# Recognition of an Entamoeba proteasome subunit by a helical minibinder

The surface covered by the binder is formed by strands, a neighbouring helix and several loops, with a hydrophobic centre and a polar rim. It belongs to the 26S proteasome non-ATPase regulatory subunit 9 of Entamoeba. All structures and binding effects described here are model predictions, and experiments might show otherwise.

Target sequence: MEHIKELQKERLRMEKRLEELTKYLNSPGIKDFKEVDEEGYPNPDGDMIISLRKIKHEFNCLKTDYKNLVDELTQSLYQIHEEALRYEQTNQQGEKITYDVQPLAIIKRIDSDSPAEKAGLQEGDIIIAFGGYKLKSDDKPLQKIAEITNQYTGTNGIEIDVTRKGEILRTKLYPDQYNEHPHCGFFIIPY

Starting binder, 64 residues: SERRDAIIDFMIENYEDLEEVVERIGDEELKDDFYAMVAQIGIPKEDWDELYDVLQALLEEARQ

Backbone model:
Amino acid sequence: MEHIKELQKERLRMEKRLEELTKYLNSPGIKDFKEVDEEGYPNPDGDMIISLRKIKHEFNCLKTDYKNLVDELTQSLYQIHEEALRYEQTNQQGEKITYDVQPLAIIKRIDSDSPAEKAGLQEGDIIIAFGGYKLKSDDKPLQKIAEITNQYTGTNGIEIDVTRKGEILRTKLYPDQYNEHPHCGFFIIPY
Amino acid sequence: SERRDAIIDFMIENYEDLEEVVERIGDEELKDDFYAMVAQIGIPKEDWDELYDVLQALLEEARQ
Repeated sequence: MEHIKELQKERLRMEKRLEELTKYLNSPGIKDFKEVDEEGYPNPDGDMIISLRKIKHEFNCLKTDYKNLVDELTQSLYQIHEEALRYEQTNQQGEKITYDVQPLAIIKRIDSDSPAEKAGLQEGDIIIAFGGYKLKSDDKPLQKIAEITNQYTGTNGIEIDVTRKGEILRTKLYPDQYNEHPHCGFFIIPY
Repeated sequence: SERRDAIIDFMIENYEDLEEVVERIGDEELKDDFYAMVAQIGIPKEDWDELYDVLQALLEEARQ
């Protein structure tokens, strides 16, 4: 638990720094800065050349570190959900709902004005539960999600759980039934 | 037609993600997963086979 909180804190710090570096590198004067002119001569501002090389190096290193930290955070989140599952199995006299941390799919795109957008879903969200369905061995999650969506009849919505930036978020989808079949308006691939 | 052009644009916009899916699940499972993906974005079922054929052609061209 405390390890995950530290990873989340570090993630936010890295995101802020990545935003700062992106804004700086895209700013006027910096974006268009050339280390050599059209004739191949070095830019006379040698301090700027050195500064930009250091900043670009930091940016590249930070992108790598960020990816590794997100991977570690994802693994730590799975570990916590697995421990909760094991606790519920050993204490099965209780009637608690166990969490299944196995991801179903990742959202790659959200269509504008879609049910998914209206539900507040975002690119990069990792679906962990859909309409009460959680991944089991030998399942085909994309087909299960489509089956549940196709069976939707339009009054109570479909409950969906996602992970986003180390948090579990729950919302409801109301699939669009405009064409011959209900759809959520998101493009998902297996995780 | 305009529908056919939209199908082609979808394949181009999502080519890299679709290629990643093929590598993860393999060709033998791809058809049903592809149908599940296009169903979620509201593509009419009558177009799914044509979209899959276009996907297969694109993947074969890339693989040589």

The binder's first two helices and the following loop lie across the target's Leu142, Phe186, Phe187, Ile188 and Ile189. Below, residues numbered above 100 belong to the target, and all mutations are in the binder. Each mutant is compared with the parent sequence, the best design up to that point.

## 1. D17L/Q40Y

This mutant underperforms severely in silico and has no reliable pose. In the parent sequence, Asp17 of helix 1 forms a salt bridge with Lys108, while Gln40 in the loop hydrogen-bonds to Thr149 and the backbone of Cys184. Leucine cannot pair with a charge and tyrosine may crowd the loop site, but their effects cannot be separated.

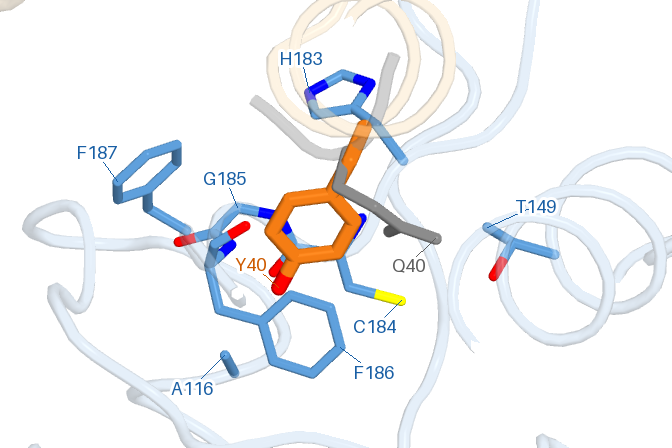
Q40Y overlaid on the earlier pose near Thr149, Cys184 and Phe186, with the old side chain gray, the new one orange and target residues blue. Dashes in these pictures mark polar contacts in a single prediction; the description keeps to bonds found in a majority of the models.

## 2. A6E

A6E is predicted to be beneficial and enters the parent sequence. Ala6 in helix 1 has no persistent target contact, whereas glutamate just reaches Arg109. Charge attraction may help, although so light a contact is an incomplete explanation.

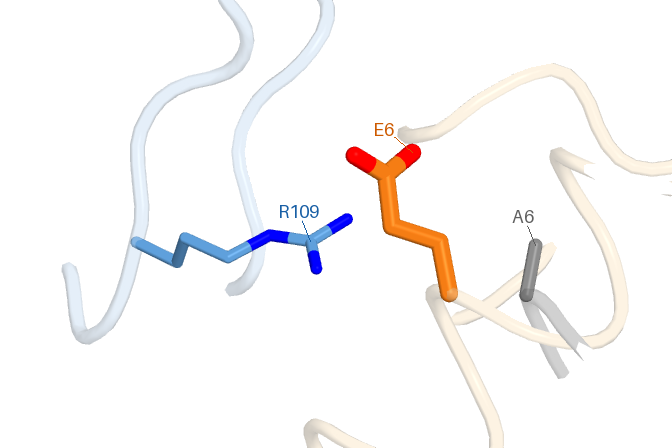
A6E beside Arg109, with the old binder overlaid on the new pose.

## 3. Q40N/I41L

The modelled interaction gets stronger, and both mutations are kept. Asn40 preserves the hydrogen bond to Thr149 with a shorter side chain, and Leu41 adds Gly185 to isoleucine's contacts with Phe186 and Phe187. The binder's Met37 also gains a main-chain hydrogen bond with Ile188, suggesting a closer fit along the strand.

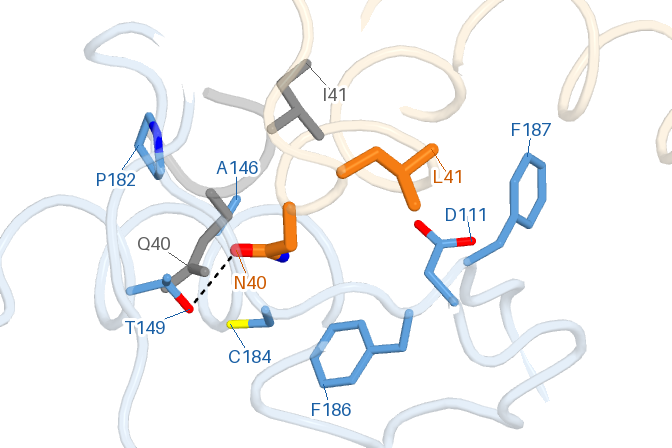
Q40N/I41L near Thr149, Cys184, Phe186 and Phe187.

## 4. N40L/P44S

The pair is computed to be highly unfavorable, leaving the pose uncertain. Leucine resembles Asn40 in size but cannot hydrogen-bond to Thr149. Serine removes the loop proline that rests against His181 and may loosen the backbone. Either could be responsible.

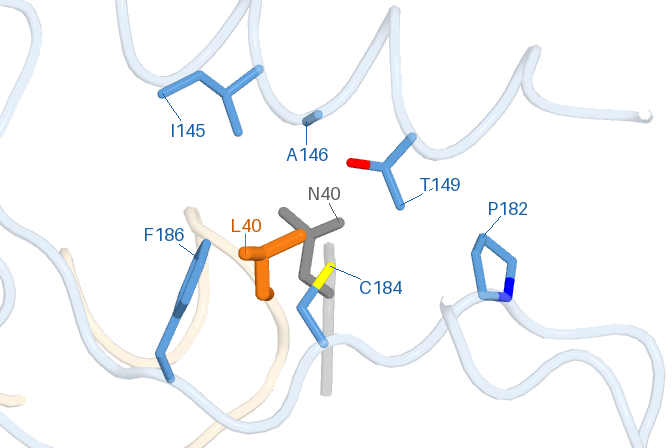
N40L near Ile145, Thr149 and Phe186.

## 5. R3K/N40M

This mutant is expected to be a weaker binder. In helix 1, Lys3 trades arginine's contact with Tyr178 for a salt bridge with Asp111. Met40 reaches Ile145, Ala146 and Ile188, but the hydrogen bond to Thr149 disappears, as does the one between Met37 and Ile188. The added hydrophobic contact apparently fails to compensate.

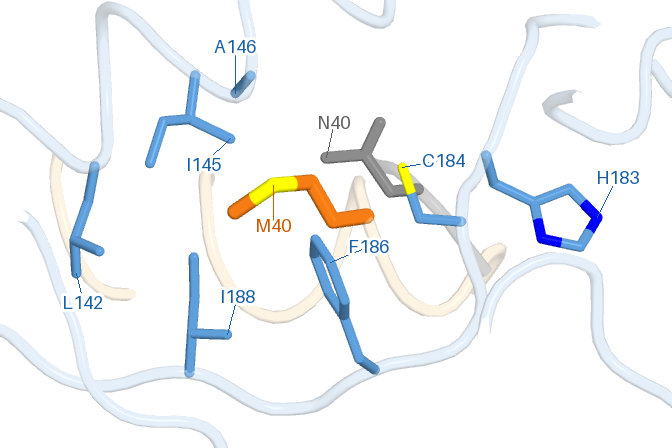
N40M among Ile145, Ala146, Phe186 and Ile188.

## 6. N40Q

Restoring glutamine is predicted to be deleterious. It still hydrogen-bonds to Thr149, yet Met37 loses its main-chain bond with Ile188, and the binder's Ile7 leaves Arg109 and Phe187. This single mutation isolates a preference for the shorter amide, probably because an extra methylene shifts how the binder sits.

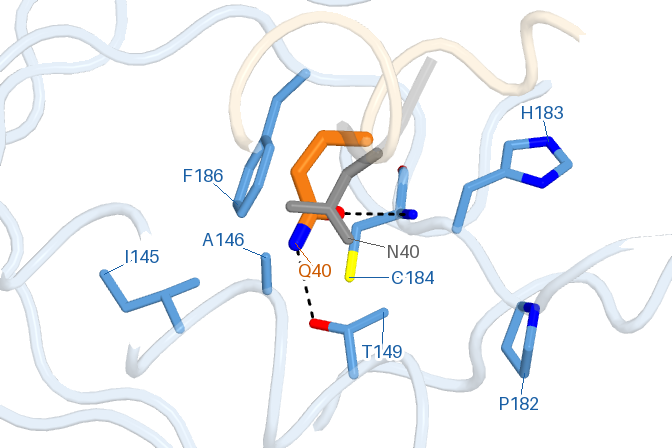
N40Q beside Thr149, Cys184 and Phe186.

## 7. D17E/D32E

Lengthening both acids is computed to be favorable, and this mutant becomes the parent sequence. Glu17 maintains the salt bridge with Lys108. In helix 2, Asp32 only grazes Gln143, whereas Glu32 lies against it and pairs with Lys140. That extra reach is a plausible source of the gain, though neither mutation is tested alone.

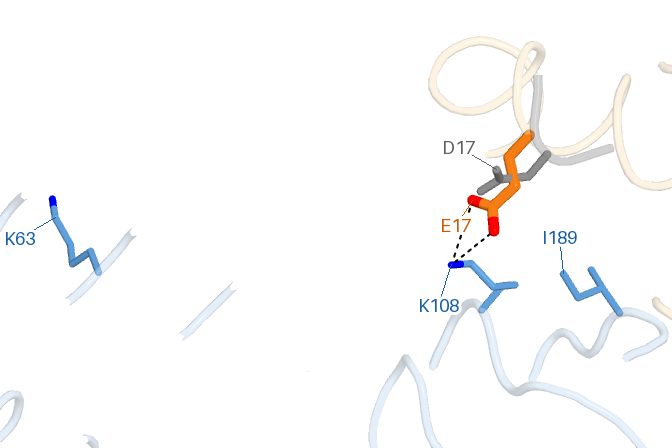
D17E with the target's Lys63, Lys108 and Ile189.

## 8. R3Q/L41A

Here the modelled interaction gets weaker. Gln3 hydrogen-bonds to Asp111 in place of arginine's contacts with Tyr178 and His183. Ala41 still touches Phe187 and forms a main-chain bond with Phe186, but gives up leucine's packing against Gly185 and Phe186. A methyl group may cover too little of this aromatic patch.

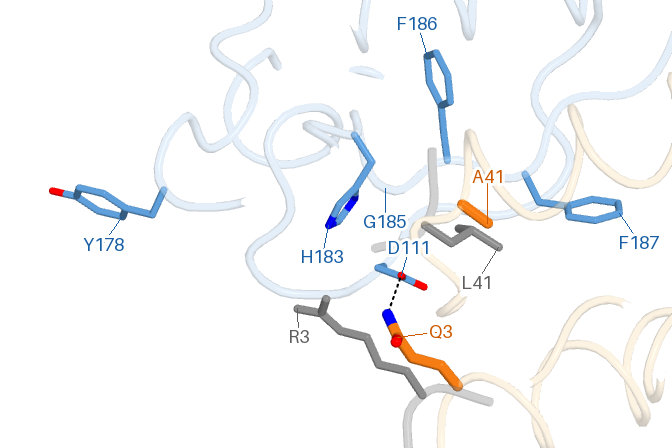
R3Q/L41A with Asp111, Tyr178, His183, Phe186 and Phe187.

## 9. R24L/A36T

R24L/A36T is predicted to be strongly deleterious, and no dependable pose emerges. Leucine cannot supply the hydrogen bond from Arg24, in helix 1, to the backbone of Pro190. Threonine adds a branched side chain where Ala36, in helix 2, fits against Leu142 and Gln143, and it also favors helices less.

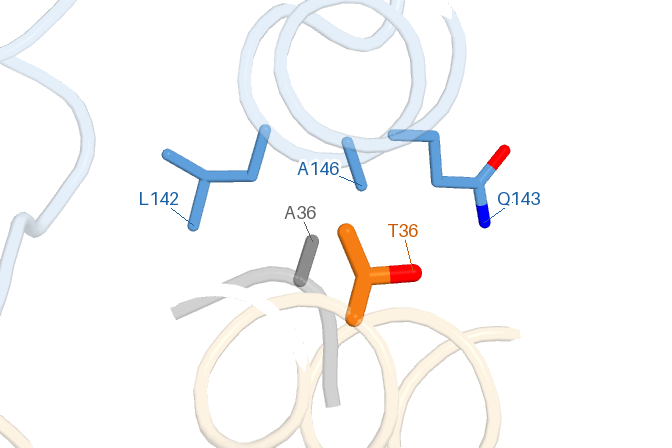
A36T beside Leu142, Gln143 and Ala146.

## 10. R3I/D33E

A much weaker binder is expected from this pair. Ile3 keeps the contact with Tyr178 but loses the hydrogen bond to His183. In helix 2, Asp33 hydrogen-bonds to Gln143, while the longer Glu33 engages the backbone of Leu142 and Gln143 and touches Lys140 and Pro190. The binder's Glu6, Ile7 and Phe10 all lose interactions with Arg109, so the new local contacts may come at the expense of helix 1.

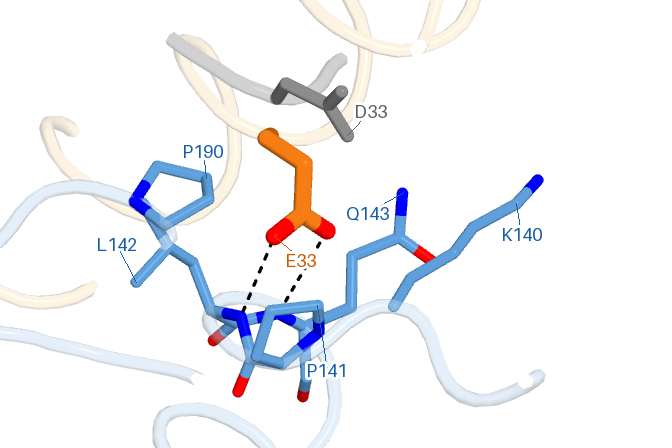
D33E among Lys140, Leu142, Gln143 and Pro190.

## 11. V21M/P44Q

This combination underperforms by a wide margin in silico and cannot be placed with confidence. Val21 in helix 1 normally sits against Ile189 and Pro190, where methionine may be too long. Glutamine replaces the rigid Pro44 beside His181, which offers a second possible cause.

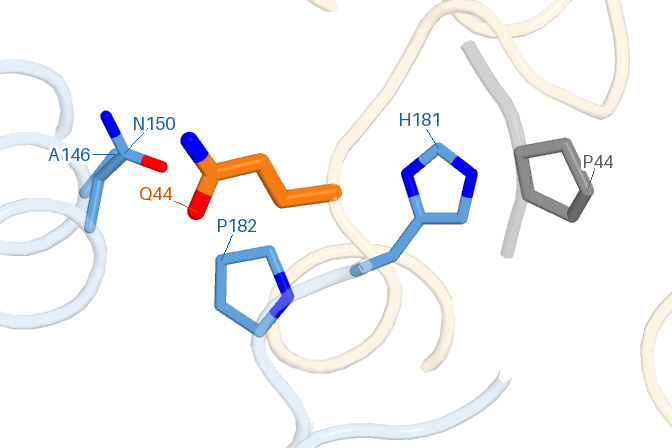
P44Q overlaid on the earlier pose near His181 and Pro182.

## 12. A36T/V38L

The modelled interaction gets much weaker. Thr36 loses alanine's contacts with Leu142 and Gln143 and only brushes Ala146, while Leu38 loses valine's contact with Phe187. Both mutants carrying Thr36 fare badly, which suggests that this face of helix 2 needs a small residue, although each carries a second mutation.

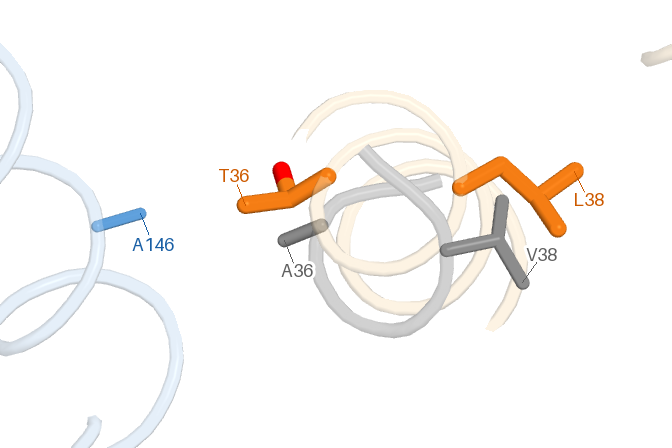
A36T/V38L with Ala146, the old binder overlaid on the new pose.

## 13. I25M/N40F

These mutations are computed to be very unfavorable. Met25 in helix 1 touches Pro190 just as isoleucine does. Phe40 spreads across Leu142, Ile145, Ala146 and Ile188 but forfeits the hydrogen bond to Thr149, and the start of helix 1 loses contacts with Arg109 and Tyr178. As with Met40, filling this hydrophobic site seems a poor exchange.

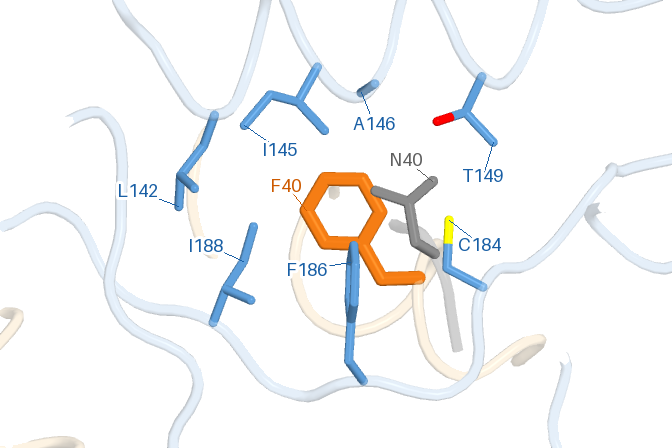
N40F among Leu142, Ile145, Ala146, Thr149 and Ile188.

## 14. E32D/N40Q

Returning both positions to their starting residues is predicted to be markedly deleterious. Asp32 loses the salt bridge with Lys140 and scarcely reaches Gln143. Gln40 keeps the bond to Thr149, but Ile7 again leaves Phe187. The loss exceeds that of N40Q alone, hinting that Glu32 contributes, although the parent sequences differ.

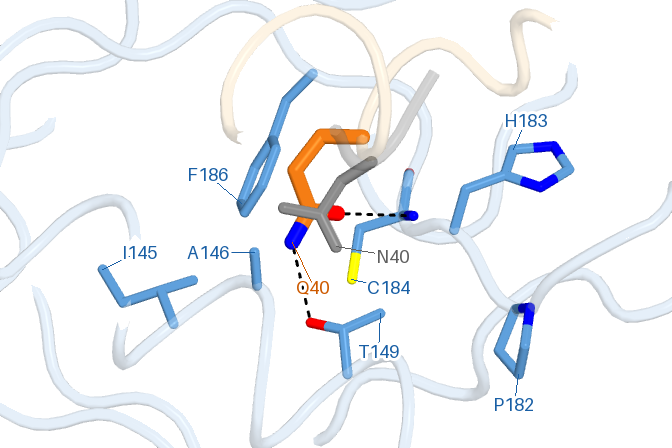
N40Q with Thr149, Cys184 and Phe186.

## 15. F10V

F10V underperforms in silico. Phe10 in helix 1 spans Lys108, Arg109 and Phe187, whereas valine reaches only the latter two, and the nearby Ile7 also loses its contacts with those two. A broad ring probably suits this patch because it can cover both the aromatic residue and the aliphatic stems of the basic ones.

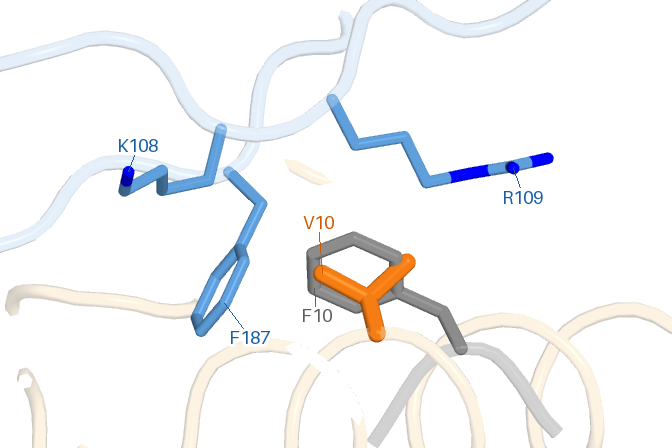
F10V against Lys108, Arg109 and Phe187.

## 16. E17M/E19M

This mutant is expected to be a stronger binder, and both methionines are retained. Met17 gives up the salt bridge but still lies along Lys108 and now reaches Ile189, so nonpolar packing can apparently replace this ion pair. Position 19 has no lasting target contact with either residue, and its contribution is unclear.

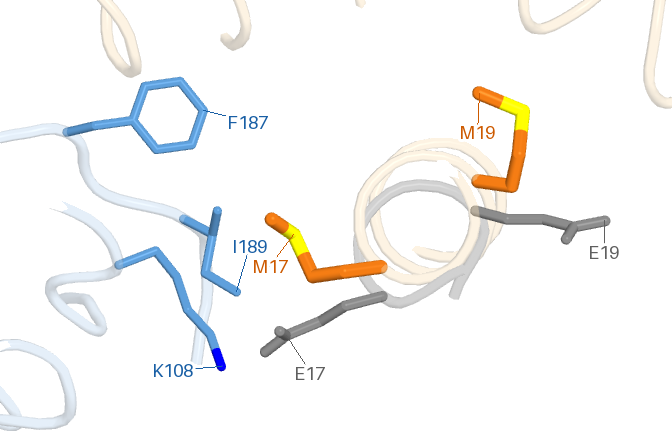
E17M/E19M with Lys108, Phe187 and Ile189.

## 17. L41N/P44I

L41N/P44I is computed to be strongly unfavorable, with no trustworthy pose. Asparagine puts a polar amide where Leu41 covers Phe186 and Phe187. Isoleucine removes Pro44, which in this parent sequence rests on Asn179. Lost packing and altered loop geometry are both plausible causes.

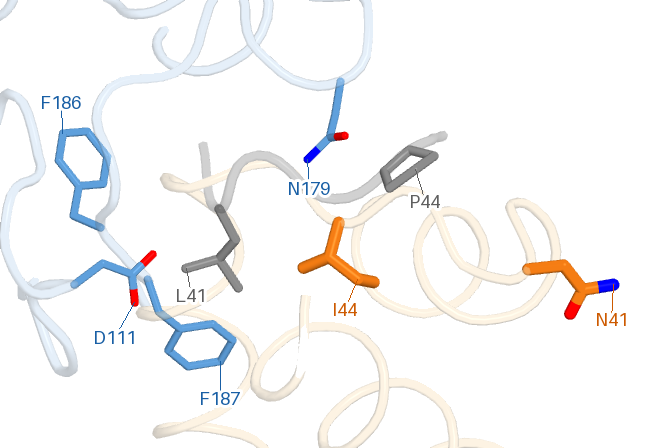
L41N/P44I overlaid on the earlier pose near Asn179, Phe186 and Phe187.

## The resulting design

Mutant 16 is the best overall. It carries A6E/D17M/E19M/D32E/Q40N/I41L, has a confidently modelled interface and far outperforms the starting design in silico.

Final sequence: SERRDEIIDFMIENYEMLMEVVERIGDEELKEDFYAMVANLGIPKEDWDELYDVLQALLEEARQ

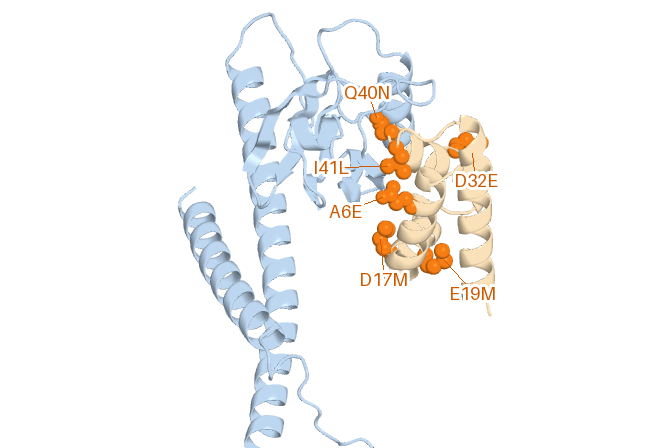
The final complex, with the target pale blue, the binder pale orange and side chains that differ from the start shown as orange spheres.

## What the target asks of a binder

The predictions favor hydrophobic cover over Phe187 and its neighbours, supplied by the binder's Phe10, Val21, Met37, Val38 and Leu41, with Met17 spanning Lys108 and Ile189. At position 40 they favor a short amide that hydrogen-bonds to Thr149 while the main chain pairs with Cys184 and Gly185. On the rim, the binder's Arg24 bonds to the target backbone, Glu29 pairs with Lys140 and Asp33 bonds to Gln143. Glu6 and Glu32 arrive in favorable mutants, but neither holds a steady contact in the final model.

The best-supported things to avoid are shrinking Phe10 to valine and replacing Asn40 with glutamine. Hydrophobic or aromatic residues at 40, threonine at 36, alanine or asparagine at 41, and replacement of Arg3 or Pro44 also accompany weaker predicted binding, though always alongside another mutation.